# An antibody against a DUF3168 protein, mutation by mutation

The surface this antibody covered was built from two helices, the loops beside them and the edge of a sheet. It belonged to a DUF3168 domain-containing protein from Laribacter hongkongensis.

Target sequence: MASPEEKLVAAVSPLCAGRLFPDFAPLGTLRPYAIWQQVGGTDVVFVDGDTADQLGVRFQIEVWADTRQQASMLMRQIAATLSAPPVLAESQGGAAARTDDANLRGSMQDFIIWGDA

Starting antibody Fv: VH: DVQLQESGPSLVKPSQTLSLTCSVTGDSITRGFWSWIRKFPGNRLEYMGYVWLFGTTYYNPSLKSRISITRDTSKNQYYLDLNSVTTEDTATYYCANTFRGYWGQGTLVTVSA VL: DIVLTQSPATLSVTPGNSVSLSCRASQSVYIHLHWYQQKSHESPRLLIKFASILESGIPSRFSGSGSGTDFTLSINSVETEDFGMYFCQQVYGDDFTFGGGTKLEIK

In silico complex, binder last:
């Protein structure tokens, strides 16, 4: 029904006020925001006697916020939402803390999401 | 199912503060972005602002420093205060989580002397 | 700020015919666009989220398409219950603006 990318966007965008971007956020983007990238190979699964194709895609999600508490809680909420129905993503390792020169606080985590081709 | 319900006065005098409450059931306001939106006569909708994690807010710049959005997570409620109202603030006020498509029923607030 | 321009402002249609409503953004909003229906004295009803995803409980005669700056809401075989106002909303980046609306009315 939905592609892995569509599942990711529908689940994550509400948790970051629509500030969900591929690769990079636009300059001057308010916090919080999230960035996603496809970082692994694509798995294809065919169901016998069915024309539907399934894809498993590994995504890396980074969230950025003004405080460590915000970044950590936001990633926790993203992971919980992605691992629940309807997405049922597979979390890949724990969240990793990040910082940058702009005094922003980041959290990064990978997920495998399955969906239609 | 998630339900949102606005409550507060239907009539406010100019220069006073408009105060509204949104009561949320079926979901926790500790998750996501909880908004106030108003609809003016003539069907124009304006996004007023939201409250997010730990009470962090966003306000529409057109409302400048007149607006305050707060929350009480123990009651699962969030609030709108709009200061120094004029007749131009007459509108139907909605609480909403527009990123998930949840809206309250709306409450008409009239500002008149 | 991102301006959403809806056209036409009013659309007259005979029930059973199909229509398309337009929403154009002044800059790209990718797929972060929602469509709402609002009837007199009711709250907005979400129809389509993220440009093309039909909300649960919404009839399949509604569909959405587009990305970037140009978006379309389509209604196949309009029913009498479909008449009312239709708004688009963008939820991209730092502002969250609405279109001016299209009134769908009986011809």
């Amino acid at each position: 029904m939905a592609s892995p990318e569509e599942k990711l966007v529908a689940a994550v965008s509400p948790l970051c006020a629509g500030r969900l971007f591929p690769d990079f956020a636009p300059l001057g983007t308010l916090r919080p925001y999230a960035i996603w990238q496809q970082v692994g190979g694509t798995d294809v699964v065919f169901v016998d006697g069915d024309t539907a194709d399934q894809l498993g895609v590994r995504f890396q999600i980074e969230v950025w916020a003004d405080t460590r508490q915000q970044a950590s809680m936001l990633m926790r909420q993203i992971a919980a939402t992605l691992s629940a129905p309807p997405v049922l993503a597979e979390s890949q390792g724990g969240a990793a803390a990040r910082t940058d020169d702009a005094n922003l606080r980041g959290s990064m985590q990978d997920f495998i999401i399955w969906g239609d081709a | 199912d998630v339900q949102l319900q606005e409550s507060g006065p239907s009539l406010v005098k100019p220069s006073q503060t408009l105060s509204l409450t949104c009561s949320v059931t079926g979901d926790s306001i500790t998750r996501g972005f909880w908004s106030w939106i108003r609809k003016f006569p003539g069907n124009r909708l304006e996004y007023m602002g939201y409250v997010w994690l730990f009470g962090t807010t966003y306000y529409n710049p057109s409302l400048k420093s007149r607006i305050s959005i707060t929350r009480d997570t123990s009651k699962n409620q969030y609030y709108l205060d709009l200061n120094s109202v004029t007749t131009e603030d007459t509108a139907t006020y909605y609480c909403a989580n527009t990123f998930r498509g949840y809206w309250g029923q709306g409450t008409l607030v009239t500002v008149s002397a | 700020d991102i301006v959403l321009t809806q056209s036409p402002a009013t659309l007259s249609v005979t029930p059973g015919n199909s229509v398309s409503l337009s929403c154009r953004a002044s800059q790209s909003v990718y797929i972060h666009l929602h469509w709402y229906q609002q009837k007199s004295h009711e709250s907005p009803r979400l129809l389509i989220k993220f440009a093309s995803i039909l909300e649960s409980g919404i009839p399949s005669r509604f569909s959405g398409s587009g990305s970037g700056t140009d978006f379309t809401l389509s209604i196949n075989s309009v029913e009498t219950e479909d008449f009312g106002m239709y708004f688009c909303q963008q939820v991209y980046g730092d502002d969250f603006t609405f279109g001016g609306g299209t009134k769908l009315e009986i011809k």

Every structure and binding effect here was computed, and however plausible, none was measured. HC and LC mark the antibody's heavy and light chains, each numbered sequentially, and residues without a chain label belong to the target.

At the start, the light chain lay along the first helix, from V9 to P14, and reached over to F21 and L30. The heavy chain covered the second helix, from Q69 to L74. The two met over the end of the first helix and the loop from A17 to R19. Each candidate was made from the running best and compared with it.

## The heavy-chain loops and the two helices

We begin with HC T56->I, in CDR-H2, which was predicted to be harmless and no more. Threonine had hydrogen-bonded to Q70, and isoleucine packed against it instead, while HC F33 lost touch with P32 and HC W52 with Q70. That hydrogen bond was apparently dispensable. The starting design remained the running best.

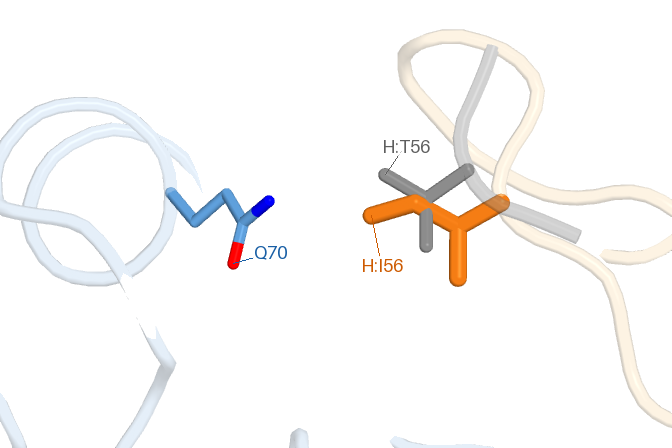
HC T56->I beside target Q70, with the old side chain in gray, the new one in orange and the target in blue. Dashes in these pictures mark polar contacts in a single prediction; the text goes by what most predictions agree on, which may be fewer bonds.

With HC G32->L/LC F50->N, predicted affinity fell steeply. The glycine had only grazed Q77, whereas LC F50 had lain across V9, A10, S13 and P14. The candidate could not be placed reliably on the target, so its new contacts were unknown. Replacing a broad aromatic face with a small amide was a plausible cause, but the two mutations could not be separated.

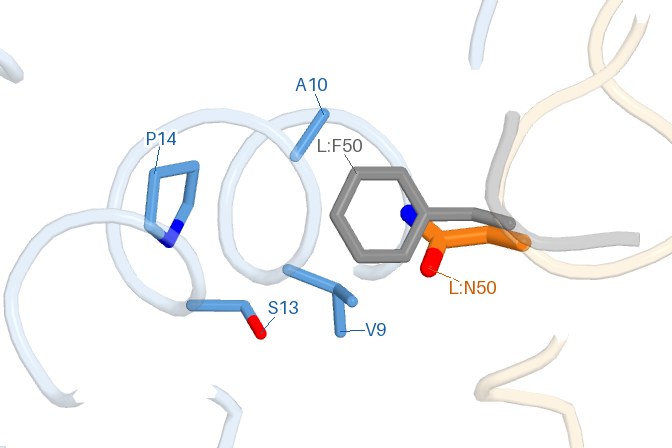
LC F50->N, overlaid on the earlier design's pose, with target V9, A10, S13 and P14.

HC W52->L was predicted to weaken binding greatly. The tryptophan had spanned P32, Q70 and L74, linking a target loop to the second helix. With leucine, no trustworthy complex emerged. Both side chains are hydrophobic, so the site probably needed the reach and flat shape of the indole.

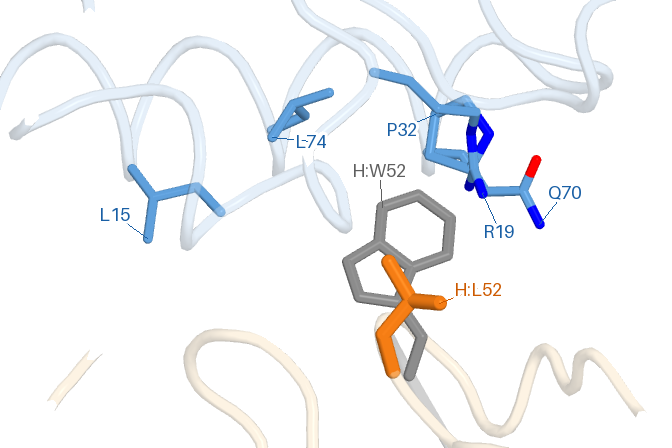
HC W52->L among target L15, R19, P32, Q70 and L74.

HC F33->R, in CDR-H1, ranked far lower. Phenylalanine had rested on L15, C16, A17 and P32, and the arginine version left the binding arrangement uncertain. A long, charged side chain likely fitted poorly on this nonpolar patch, particularly with the positive R19 nearby.

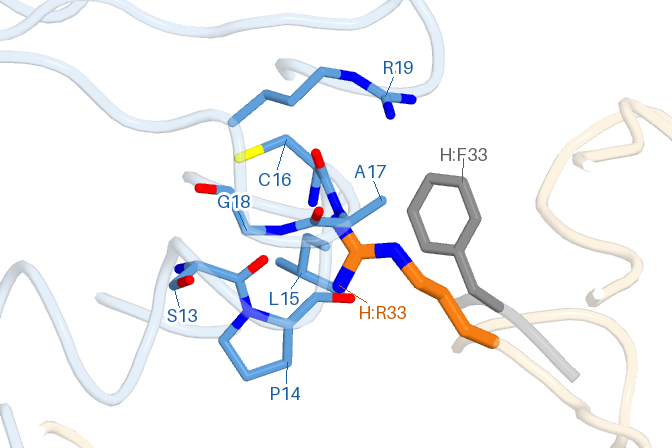
HC F33->R, superimposed on the earlier design's pose, with the target stretch from S13 to R19.

The candidate HC L53->F/LC F50->A was predicted to be very harmful. HC L53 had nestled against M73 and L74, and LC F50 against the first helix. The model found no dependable placement. The added ring may have crowded one helix, or alanine may have left the other uncovered, or both.

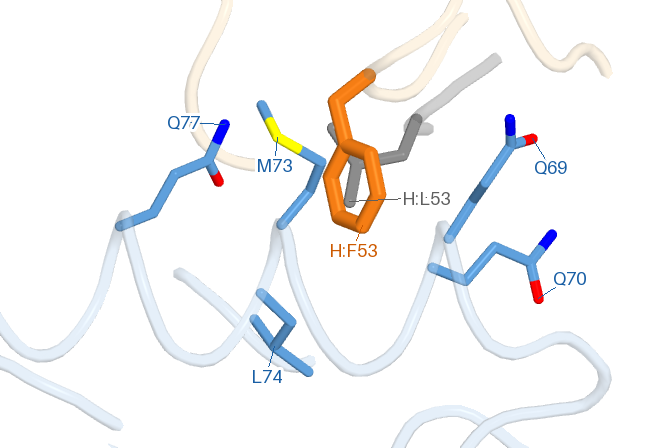
HC L53->F facing target Q69, Q70, M73, L74 and Q77.

Predicted affinity also dropped sharply for HC F54->V/LC Y92->F. HC F54 had covered Q69, Q70 and M73, and LC Y92 had leaned on F21, but the new geometry was unresolved. Valine removes a whole ring, while phenylalanine removes only a hydroxyl. That made the heavy-chain mutation the likelier suspect, though neither was tested alone.

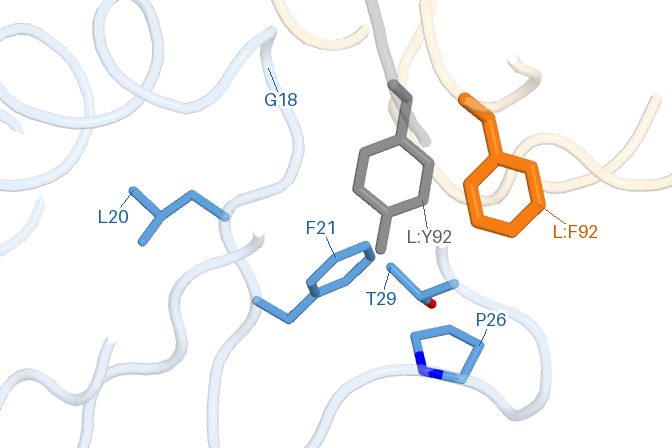
LC Y92->F near target G18, L20, F21, P26 and T29.

HC L53->Y/HC F99->S ranked much lower, again without a credible complex. It put a larger ring where leucine had met M73 and L74, and removed the CDR-H3 ring that had sat on P14 and A17. Crowding at the first site and lost packing at the second were both possible.

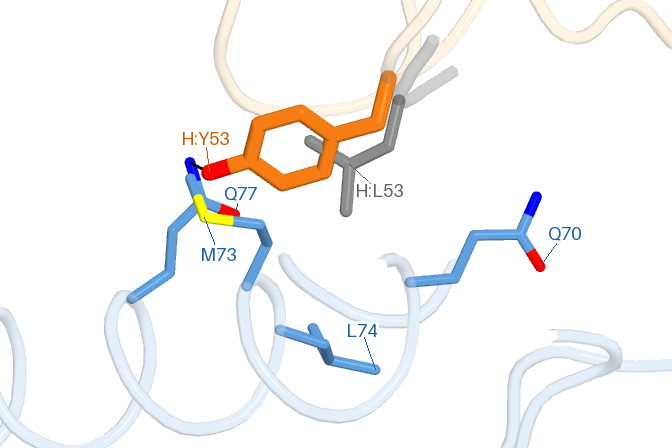
HC L53->Y alongside target Q70, M73, L74 and Q77.

HC G32->W left predicted affinity about where it was. Glycine had scarcely reached Q77, and tryptophan now packed on P14 and L15. The position evidently had room for a large side chain, although the added contact brought no clear gain. After all these candidates, the starting design was still the running best.

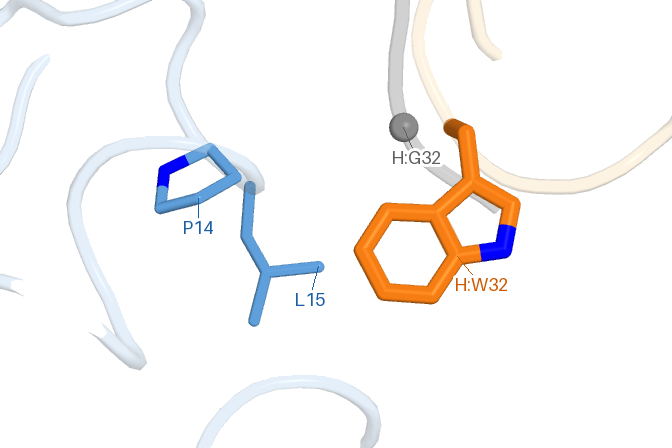
HC G32->W next to target P14 and L15.

## CDR-L3 and the target's loops

LC V91->T/LC D94->N was predicted to strengthen binding. Position 91 stayed marginal: valine had brushed A17 and G18, and threonine brushed only G18. At position 94, aspartate had formed a salt bridge with R19, hydrogen-bonded to the L30 backbone and packed on L30. Asparagine gave up the salt bridge but kept the L30 contacts, reached R19 through a backbone hydrogen bond, bonded to the G28 backbone and packed on T29.

An amide can donate hydrogen bonds as well as accept them, which may suit a loop with exposed backbone. Elsewhere, HC F99 gained contact with G18, LC H32 with F21 and LC K49 with A10. The credit belonged to the pair, and both mutations entered the running best.

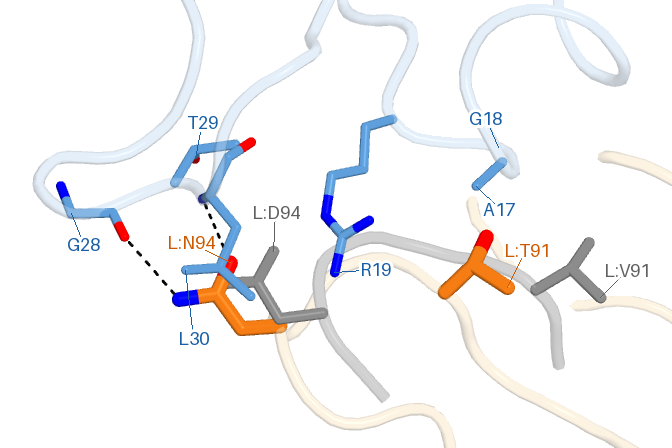
LC D94->N/LC V91->T with target A17, G18, R19, G28, T29 and L30.

## The centre, around P14 and A17

HC F99->T was predicted to weaken binding severely. In the running best, the ring touched S13, P14 and G18, while threonine touched P14 and A17. LC N94 also lost its backbone bond to R19 and its packing on T29, and LC F96 lost R19. The ring may therefore have helped seat the light chain as well.

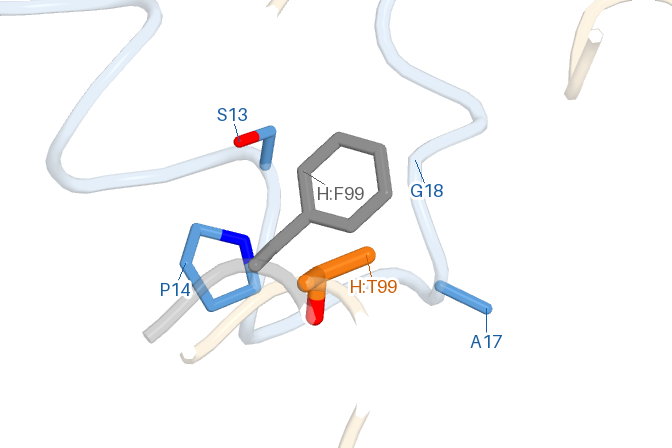
HC F99->T with target S13, P14, A17 and G18.

For HC F99->N, predicted affinity likewise fell a long way. Asparagine also contacted P14 and A17, but this time LC K49 came away from A10, and LC I53 from E6 and V9. Small polar side chains could reach this spot, yet seemed unable to replace a ring's broad packing against proline.

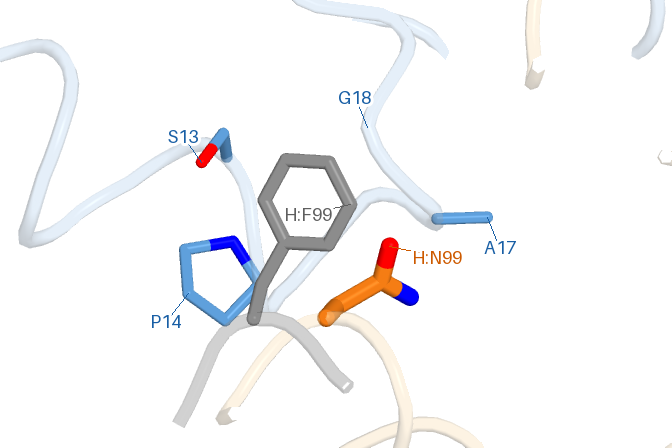
HC F99->N with target S13, P14, A17 and G18.

HC F33->A ranked higher and became the running best. Phenylalanine had by then been packing on P14 and A17, which alanine hardly reached. However, HC W52 gained L15, C16 and A17. That shift apparently outweighed the loss of Q70 contacts by HC W52 and HC T56, and of L74 by HC L53. Removing the ring seemed to let the tryptophan settle onto the loop, an opening that bulky arginine would not have provided.

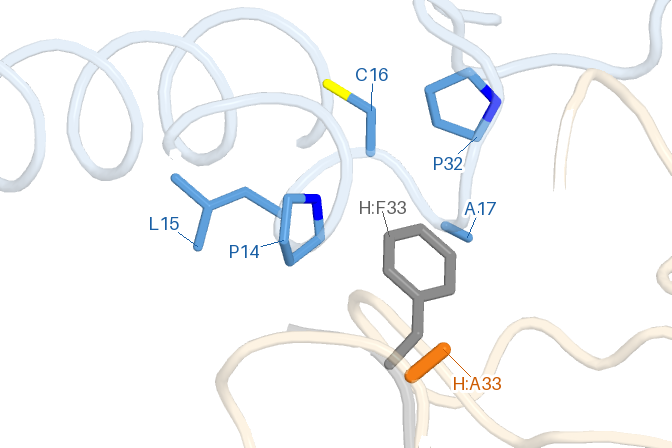
HC F33->A with target P14, L15, C16, A17 and P32.

HC F99->R/LC Y92->W was predicted to be strongly harmful. The old residues had packed on P14 and A17, and on F21, respectively, and the new ones could not be located with confidence. Losing the HC F99 ring was a sufficient explanation, given the single mutations there, so little could be learned about the tryptophan.

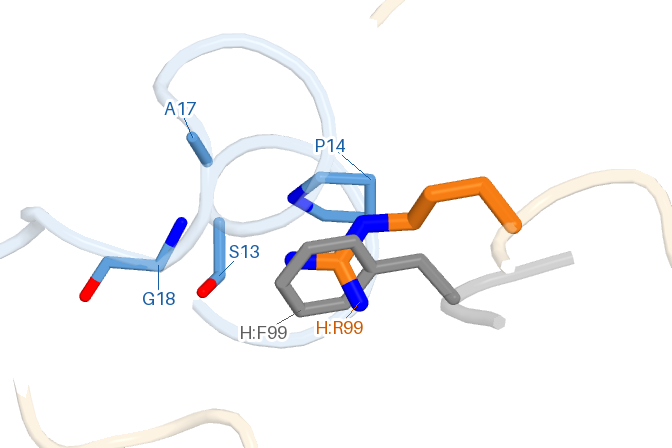
HC F99->R with target S13, P14, A17 and G18.

## The helical flanks

With HC F54->L/LC S52->D, predicted affinity fell. Leucine held Q69 and Q70 but lost M73. In CDR-L2, serine had only skimmed E6, and aspartate brought a negative charge close to that glutamate. LC I31 lost E6 and V9, and LC Y30 lost W36. HC W52 and HC L53 regained L74, and HC T56 its bond to Q70, without making up the difference. Reduced packing and charge repulsion could each have contributed, and neither mutation was kept.

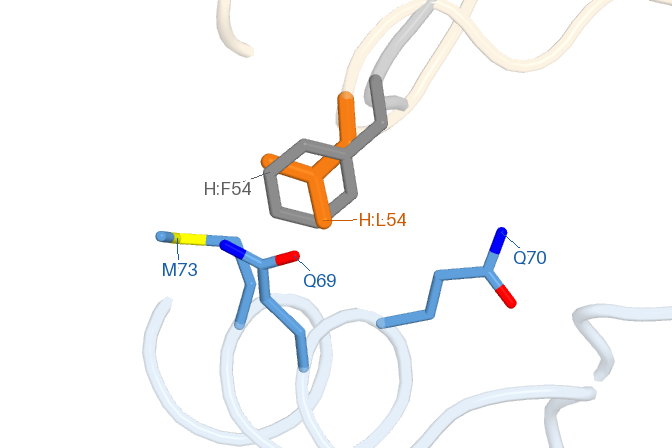
HC F54->L against target Q69, Q70 and M73.

HC G32->Y/LC S52->K was predicted to be helpful, and both mutations were carried forward. Tyrosine packed on P14 and L15, where glycine had just grazed P14. Lysine replaced serine's faint contact with packing and a salt bridge to E6, and HC W52 regained L74. Since tryptophan had made the same contacts as tyrosine with no benefit, the charge pair was an attractive explanation. That was in an earlier design, though, and neither mutation was isolated.

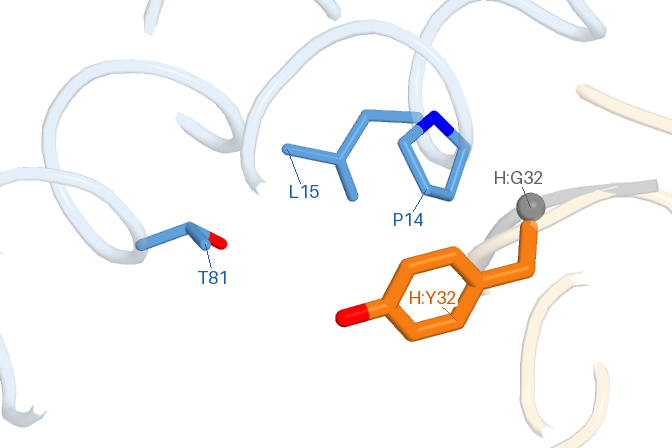
HC G32->Y with target P14, L15 and T81.

## The interface as a whole

That candidate was the best overall. It carried HC G32->Y/HC F33->A/LC S52->K/LC V91->T/LC D94->N, ranked far higher than the start, and had a confidently modelled interface.

Final antibody Fv: VH: DVQLQESGPSLVKPSQTLSLTCSVTGDSITRYAWSWIRKFPGNRLEYMGYVWLFGTTYYNPSLKSRISITRDTSKNQYYLDLNSVTTEDTATYYCANTFRGYWGQGTLVTVSA VL: DIVLTQSPATLSVTPGNSVSLSCRASQSVYIHLHWYQQKSHESPRLLIKFAKILESGIPSRFSGSGSGTDFTLSINSVETEDFGMYFCQQTYGNDFTFGGGTKLEIK

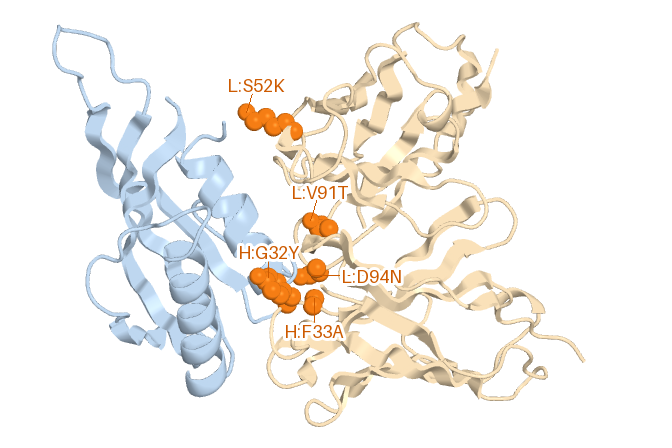
The whole final complex, with the target in pale blue, the antibody in pale orange and the side chains that differ from the start as orange spheres.

So what does this target want? The predictions most clearly favored two aromatic anchors: HC F99 on P14 and A17, and HC W52 reaching from L15, C16 and A17 to P32 and L74, with a hydrogen bond to the L15 backbone. Beside the tryptophan, they favored a small residue at HC 33.

The evidence at the edges came mostly from paired mutations and was less certain. It favored keeping LC F50 on the first helix, HC L53 and HC F54 on the second, and LC Y92 on F21. It also supported a positive side chain at LC 52 facing E6, and a neutral amide at LC 94 for the backbone from G28 to L30. HC 32 accommodated a ring, and HC 56 tolerated a nonpolar replacement.

The predictions argued against shrinking either anchor, putting polar or charged side chains on the nonpolar centre and, more tentatively, placing an acid next to E6.